# Minibinder design against an HI0074 family nucleotidyltransferase substrate binding protein from Pseudomonadota

Target sequence: MTDHNPLATALWEAGRHLATLESALQDWHAAPPANLLELETDPETLRILDQLLFRFSKLQDALGSRLVPATLAALSEPFEDWPMIDRLNRLEKLGFIDVDNWLGWREIRNRLAHEYPEQPETRFAAIESAIAAAADLAAAYRAWRAKLKPSPCSDKSSDE

Starting binder sequence: MTEKEKEKLKLAIKVARKEYEEGLKEFPNAFTPEELEKEIAEDAEFYFKAYFGPGWEEELRSKL

Backbone model:
């Protein structure tokens, strides 16, 4: 019994990005560079990093553009005229997210895309922080999904 | 394949291509050209399968 469902579609989209992000995280951790020089002189490691950051960005976008409104709609919240911060605050109150973490993930991506750190150690530390943030985002989505799927088969919550 | 399904596939490919080309502007080392086309095809297949029923076109176009 599969109906078109904006929440199910949002979860499927985010789940696909989660899977690819976790694969990139595994690749990074299999042979992490020790410093910026090792990273920048190894084309395969640069590729893994760029794929990881790309997938981090895609998961973040899928959560913000699709899962946020789909979750609120599924909970019958009257969110449609709310600014994004109010949507996030409501989801935090409901136990789905931490708003400070959410805003921090967006800031980390922006800093990597727009900043030119003076020193290699500072840039490498920023990259390591982004890797950690990507893992945190993956875990947060898993927790979010788990909270939404206490009964994926409609275990009588619809009152037959 | 119906005309509606052909239209959907074209839209799914357009969405997937836009998504990956925008990401490559920020992360240019992520894919070789060959890998990129494979990624776009797989992403398009996802959009084709995941967005169905009433409103699928509006939802896919919203990603453009």
């Amino acid at each position: 019994m599969t109906d078109h469902n904006p929440l199910a579609t949002a979860l499927w989209e985010a789940g696909r990005h989660l899977a690819t992000l976790e694969s990139a995280l595994q690749d990074w951790h299999a042979a992490p560079p020790a410093n910026l020089l090792e990273l920048e002189t190894d084309p395969e490691t640069l590729r893994i990093l760029d794929q990881l950051l790309f997938r981090f960005s895609k998961l973040q976008d899928a959560l913000g553009s699709r899962l946020v409104p789909a979750t609120l709609a599924a909970l019958s919240e009257p969110f449609e005229d709310w600014p994004m911060i109010d949507r996030l605050n409501r989801l935090e109150k409901l136990g789905f997210i931490d708003v400070d973490n959410w805003l921090g993930w967006r800031e980390i991506r922006n800093r990597l895309a727009h900043e030119y750190p003076e020193q290699p150690e500072t840039r490498f530390a920023a990259i390591e922080s982004a890797i950690a943030a990507a893992a945190d985002l993956a875990a947060a989505y898993r927790a979010w999904r788990a909270k939404l799927k206490p009964s994926p088969c409609s275990d009588k919550s619809s009152d037959e | 394949m119906t005309e509606k399904e052909k239209e959907k596939l074209k839209l799914a490919i357009k969405v997937a291509r836009k998504e990956y080309e925008e990401g490559l502007k920020e992360f240019p080392n992520a894919f070789t050209p060959e890998e990129l086309e494979k990624e776009i095809a797989e992403d398009a297949e996802f959009y084709f399968k995941a967005y169905f029923g009433p409103g699928w076109e509006e939802e896919l176009r919203s990603k453009l």

All structures and binding outcomes described here came from computation rather than experiment.

Step 1. When introduced into the starting binder, p.Glu59Phe impaired predicted binding. Glu59, in the binder's third helix, had only grazed target His4, and phenylalanine found no stable partner. So small a change in contacts did not explain the decline. The starting design remained the parent sequence.

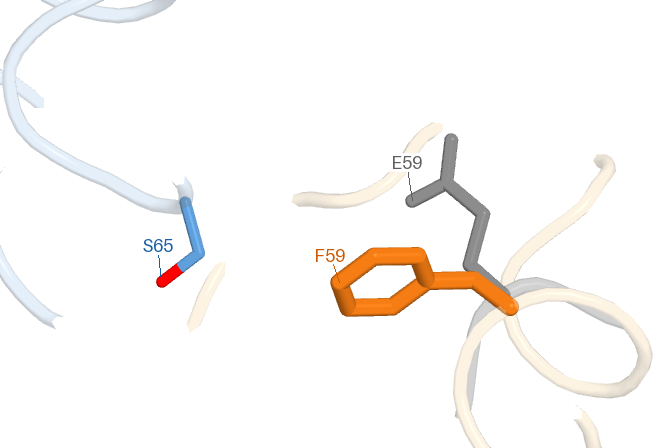
The p.Glu59Phe site near target Ser65, with the old binder laid onto the new pose; in close-ups the old side chain is gray, the new one orange and target residues blue. The close-ups each come from a single predicted structure, whose polar contacts are dashed; the description keeps to bonds found in a majority of the models.

Step 2. The modeled complex suggested that p.Phe52Asn left binding about the same as in the parent sequence. Phe52, in the loop after the binder's second helix, had rested against target Asp3 and His4. Asparagine stayed against His4 and hydrogen-bonded to it, while binder Phe31 lost touch with target Gln51. The polar contact may have compensated for the missing ring. The edit was not kept.

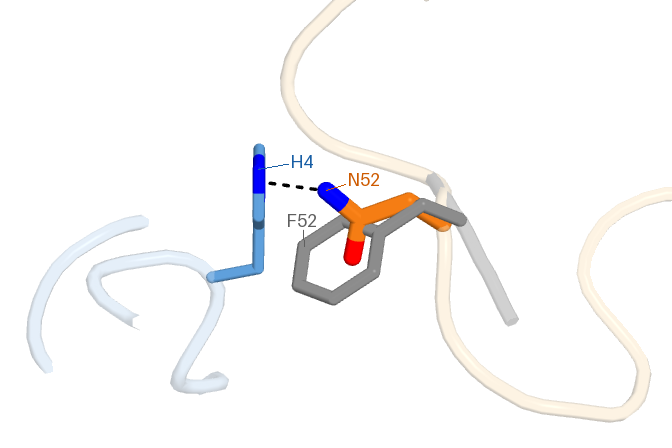
The p.Phe52Asn site and target His4, with the old binder laid onto the new pose.

Step 3. The effect of p.Ala30Gly on predicted binding was a reduction. Ala30, in the loop between the binder's first two helices, had packed against target Asp50 and Gln51 and made a backbone hydrogen bond to Gln51. Glycine preserved that bond but lost the packing. The methyl group probably filled useful space, and glycine may also have loosened the loop. Ala30 was retained.

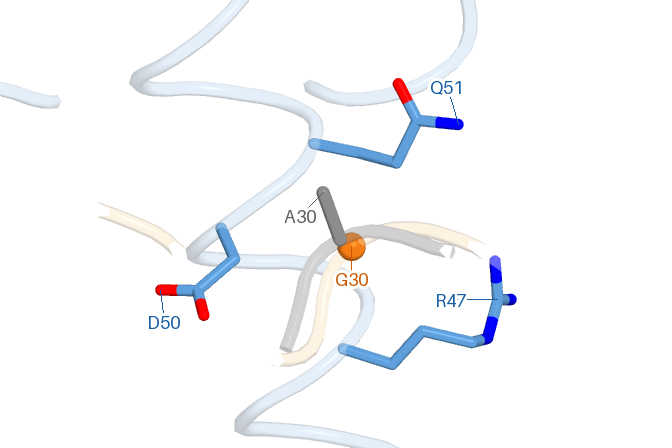
The p.Ala30Gly site with target Arg47, Asp50 and Gln51.

Step 4. The outcome of p.Phe27Ile together with p.Tyr51Lys was a large loss of predicted binding. Binder Phe27, in the first loop, had lain against target Asp50, Leu53 and Phe54, whereas binder Tyr51, in the second, had only brushed target Thr9 and Arg66. The variant could not be placed reliably on the target. Losing the well-packed ring was a plausible cause, but a lysine near Arg66 could also have contributed. Both edits were discarded.

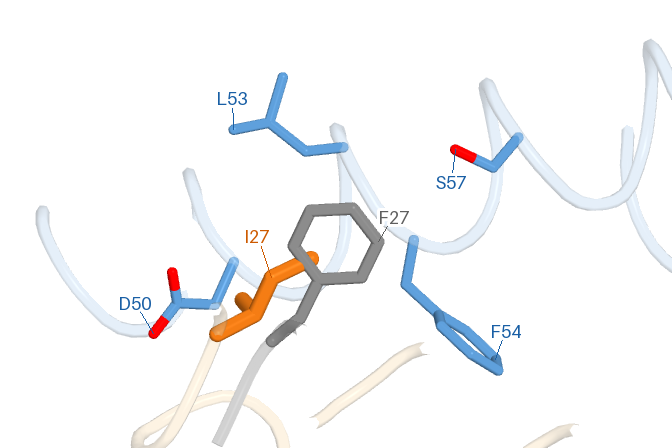
The p.Phe27Ile site with target Asp50, Leu53, Phe54 and Ser57.

Step 5. Introduced together, p.Phe46Val and p.Phe52Ile had no real effect on predicted binding. In the binder's second helix, Val46 packed against target Trp12 and Glu13 as phenylalanine had, while Ile52 kept target His4 but not Asp3. Binder Ala30 reached target Phe54, and binder Phe31 lost target Gln51. Smaller nonpolar side chains seemed adequate, although opposing effects could have canceled. The parent sequence was unchanged.

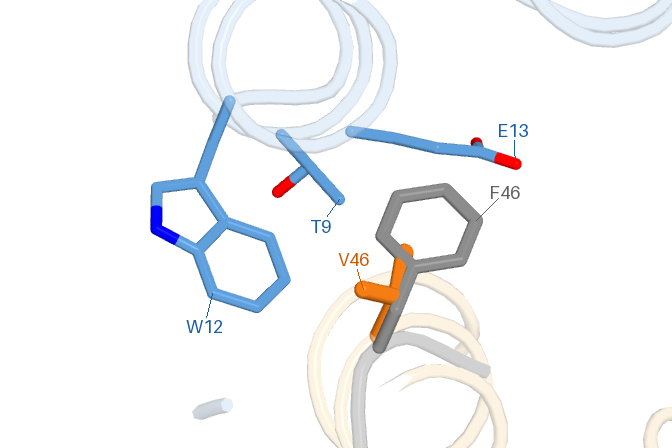
The p.Phe46Val site with target Thr9, Trp12 and Glu13, with the old binder laid onto the new pose.

Step 6. The model suggested that p.Gly23Leu with p.Glu39Asp tightened binding relative to the parent sequence. Gly23, in the binder's first helix, had scarcely reached target Phe54; leucine packed against Phe54, Ser57 and Lys58. In the second helix, the shorter Asp39 kept the salt bridge to target Arg55 and added one to target Arg16. Binder Leu24 and Ala30 also settled against Phe54. Filling the space beside an aromatic ring and pairing an acid with neighboring arginines could both have helped, and their shares were not separated. Both edits entered the parent sequence.

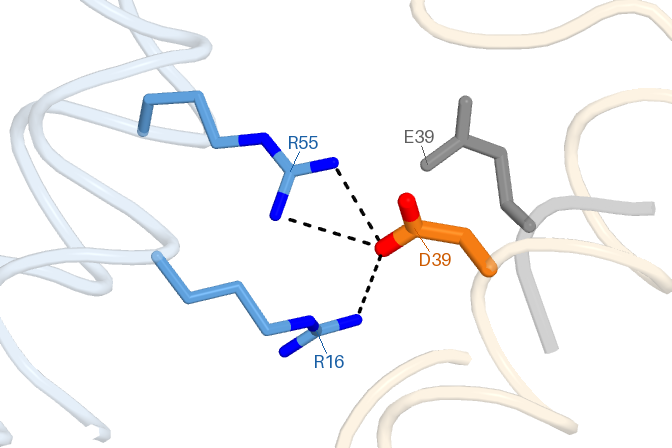
The p.Glu39Asp site with target Arg16 and Arg55.

Step 7. Judged against the new parent sequence, the effect of p.Phe31Ala on predicted binding was a large reduction. Phe31, in the binder's first loop, had packed against target Phe54, and with alanine there the model gave no dependable binding arrangement. A methyl group was probably too small to maintain this hydrophobic contact or to support the loop. The edit was dropped.

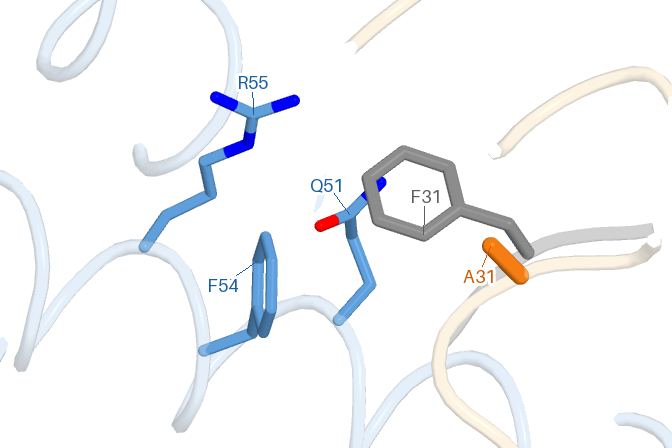
The p.Phe31Ala site with target Gln51, Phe54 and Arg55.

Step 8. The outcome of p.Lys49Leu was a gain in predicted binding. Lys49, in the binder's second helix, had made no lasting contact with the target. Leucine lightly touched target Thr2 and Trp12, and binder Glu45 came to rest against Trp12. A nonpolar neighbor may have suited the tryptophan better than a charged one, though such faint contacts explained the gain only in part. The edit was carried forward.

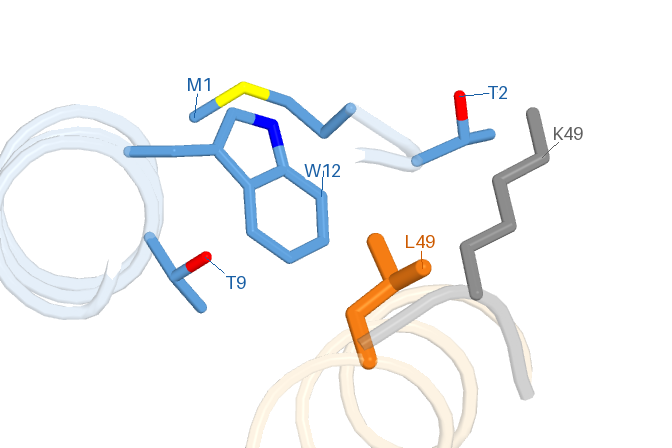
The p.Lys49Leu site with target Met1, Thr2, Thr9 and Trp12.

Step 9. When introduced together, p.Phe31Leu and p.Phe46Tyr severely impaired predicted binding. Binder Leu31 held on to target Phe54 but lost Gln51. Binder Phe46 had by now been touching target Thr9, Trp12, Glu13 and Arg66, and tyrosine kept all but Trp12. Further off, binder Glu19 lost its salt bridge to target Lys58, binder Tyr20 its hydrogen bond to target Arg16, and binder Asn29 its packing against target Leu46. These scattered losses suggested that the binder had shifted, without showing which edit was responsible. Neither was kept.

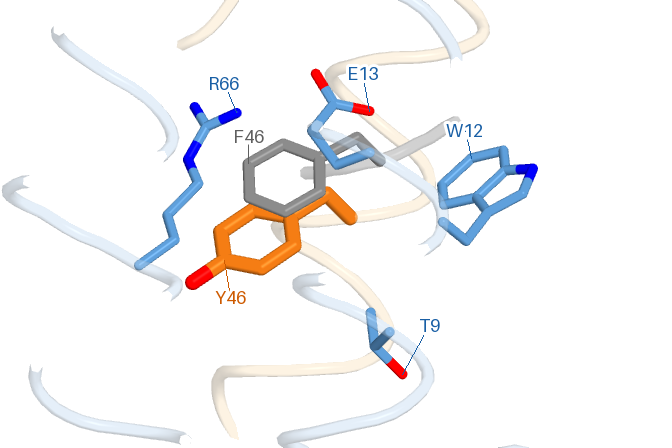
The p.Phe46Tyr site with target Thr9, Trp12, Glu13 and Arg66.

Step 10. The modeled complex suggested that p.Phe46Thr tightened binding compared with the parent sequence. Threonine kept target Trp12 and Glu13 while giving up Thr9 and Arg66. Binder Asp43 and Tyr47 formed hydrogen bonds to target His17 and Lys58, respectively, and binder Phe31 reached target Arg55. In exchange, binder Tyr20, Glu26 and Asn29 lost their respective contacts with target Arg16, Arg109 and Leu46. The smaller side chain may have let the second helix seat better in this background, although valine had brought no gain in the paired edit of step 5. Thr46 joined the parent sequence.

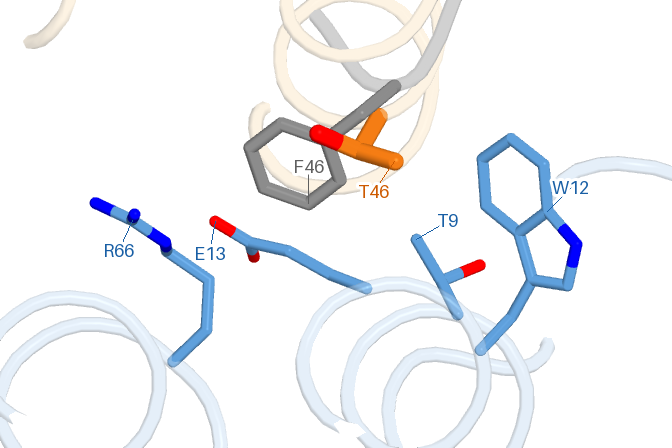
The p.Phe46Thr site with target Thr9, Trp12, Glu13 and Arg66.

Step 11. The combined effect of p.Tyr20Val and p.Tyr47Arg on predicted binding was a reduction. In the binder's first helix, Val20 kept target Phe54 but no longer reached Lys58. In the second, Tyr47 had hydrogen-bonded to target Lys58 and packed against Arg66; arginine formed salt bridges with target Glu13 and Asp61 but sat close to the positive Lys58 and Arg66. The binder also lost its Glu19 salt bridge to target Lys58 and the hydrogen bonds from its Asp43 and Tyr51 to target His17 and Arg66. Repulsion, reduced packing or both probably outweighed the new charge pairs. Both tyrosines stayed.

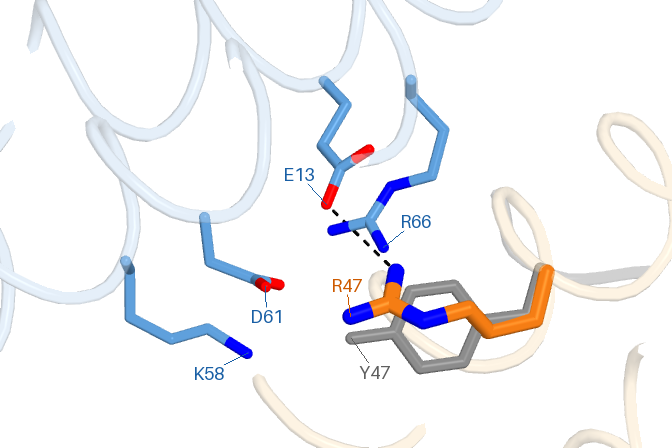
The p.Tyr47Arg site with target Glu13, Lys58, Asp61 and Arg66.

Step 12. The outcome of p.Phe52Tyr was no real change in predicted binding. Either ring in this binder loop lay against target His4 and Pro6, and the hydroxyl added no hydrogen bond to the target. A distant salt bridge from binder Glu26 to target Arg109 returned without evident benefit. Together with steps 2 and 5, this suggested a permissive position. The parent sequence kept Phe52.

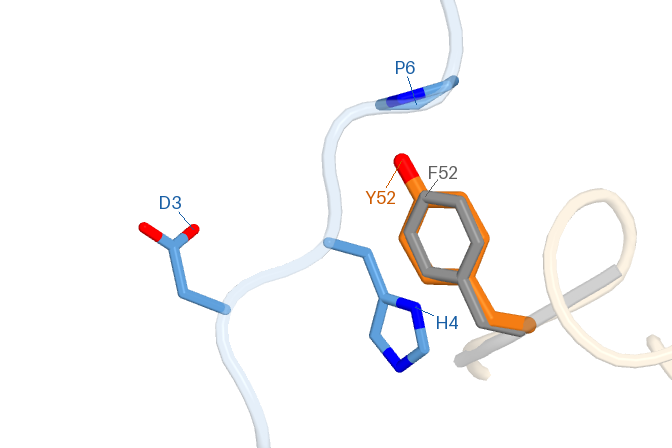
The p.Phe52Tyr site with target Asp3, His4 and Pro6.

Step 13. When introduced into the parent sequence, p.Thr46Val had essentially no effect on predicted binding. Valine, close to threonine in shape, packed against the same target residues, Trp12 and Glu13. Binder Glu45 gained contact with Trp12, while binder Tyr47 lost its hydrogen bond to target Lys58. Compact shape therefore seemed to matter more than the threonine hydroxyl. The edit was not adopted.

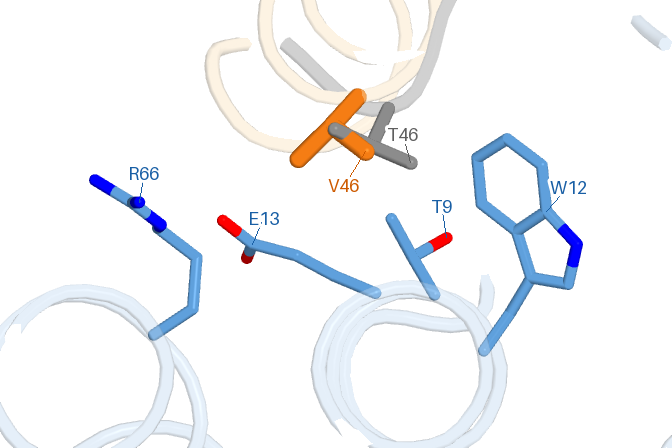
The p.Thr46Val site with target Thr9, Trp12, Glu13 and Arg66.

Step 14. The model suggested that p.Leu24Met did not appreciably change binding. Both side chains reached from the binder's first helix to target Phe54, and the salt bridge between binder Glu26 and target Arg109 appeared again. Either nonpolar side chain apparently covered the ring well enough. Leu24 remained.

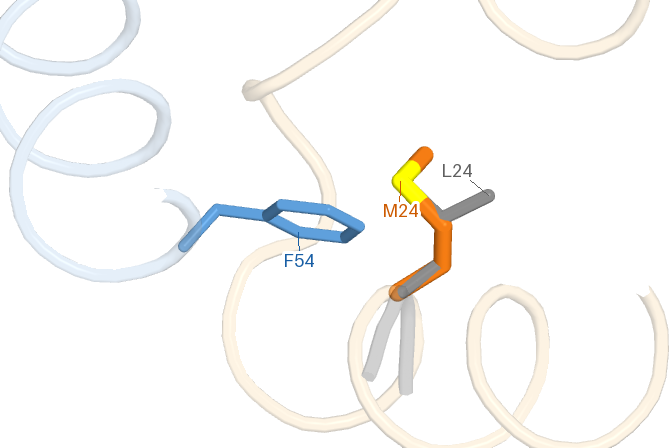
The p.Leu24Met site with target Phe54.

Step 15. The joint effect of p.Asn29Lys and p.Asp43Ile on predicted binding was neutral. In the binder's first loop, Lys29 kept the packing and backbone hydrogen bond with target Asp50, lost the side-chain hydrogen bond and reached target Leu46. In the second helix, Asp43 had formed salt bridges with target Arg16 and Lys58 and a hydrogen bond with His17, but lay near the like-charged Glu13. Isoleucine simply packed against His17. New packing and relief from repulsion may have offset the lost polar bonds. Neither edit was carried forward.

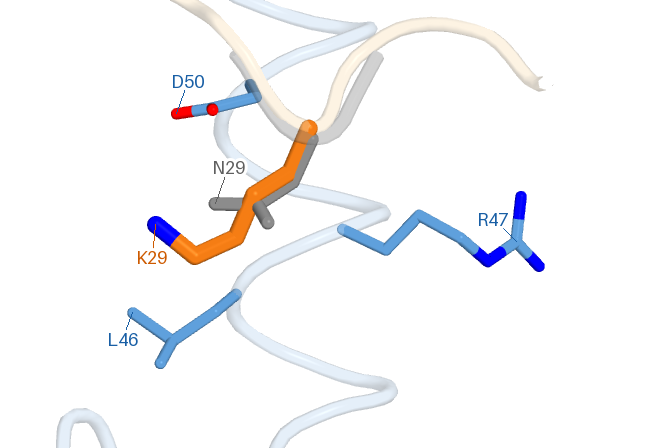
The p.Asn29Lys site with target Leu46, Arg47 and Asp50.

Step 16. The outcome of p.Phe31Leu, this time alone, was no real change in predicted binding. Leucine kept target Phe54 but lost Arg55. Binder Asn29 and Thr46 picked up target Arg47 and Thr9, respectively, and binder Asp39 lost its salt bridge to target Arg16. Unlike alanine, leucine seemed bulky enough for this loop position. That cast suspicion on Tyr46 in step 9, although the parent sequence had since changed and tyrosine was never tried alone. The edit was not kept.

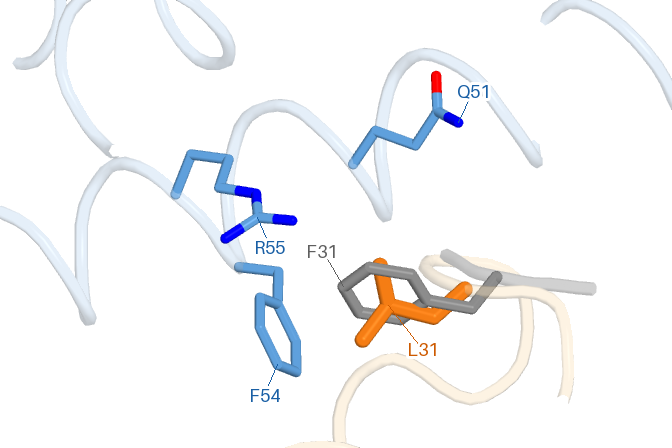
The p.Phe31Leu site with target Gln51, Phe54 and Arg55.

The best design overall was the one from step 10, carrying p.Gly23Leu, p.Glu39Asp, p.Phe46Thr and p.Lys49Leu. Its interface was modeled with confidence, and its predicted binding was far better than that of the starting design.

Final binder sequence: MTEKEKEKLKLAIKVARKEYEELLKEFPNAFTPEELEKDIAEDAETYFLAYFGPGWEEELRSKL

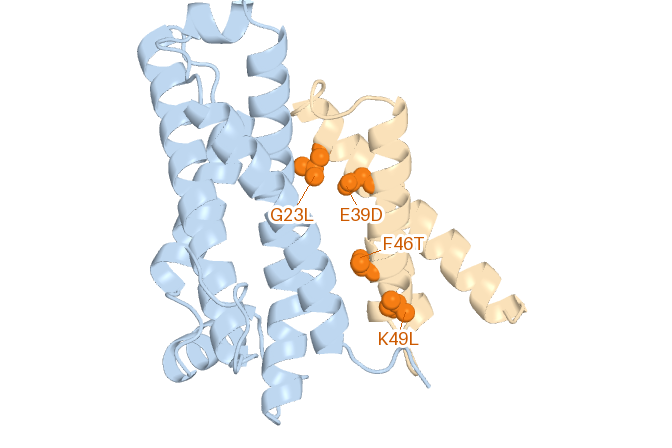
The whole final complex, with the target pale blue, the binder pale orange and side chains that differ from the start as orange spheres.

Overall, the predictions favored a hydrophobic cluster around target Phe54, supplied by binder Tyr20, Leu23, Leu24, Phe27, Ala30 and Phe31. Position 31 needed a bulky nonpolar side chain, position 24 accepted leucine or methionine, and alanine outperformed glycine at position 30. The backbone of binder residues 29 and 30 hydrogen-bonded to target Asp50 and Gln51.

Beside this cluster, the favored design set binder Glu19 against target Lys58 and binder Asp39 against target Arg16 and Arg55, while binder Asp43 was replaceable in a paired edit. Toward target Thr9 and Trp12, the models preferred compact threonine or valine at binder position 46 and leucine over lysine at 49. Position 52 tolerated varied chemistry.

The predictions argued against alanine at binder position 31, glycine at 30 and phenylalanine at 59. On the less certain evidence of paired edits, they also discouraged shrinking binder Tyr20 or Phe27, placing tyrosine at 46, and putting positive charge at 47 or 51 near target Arg66.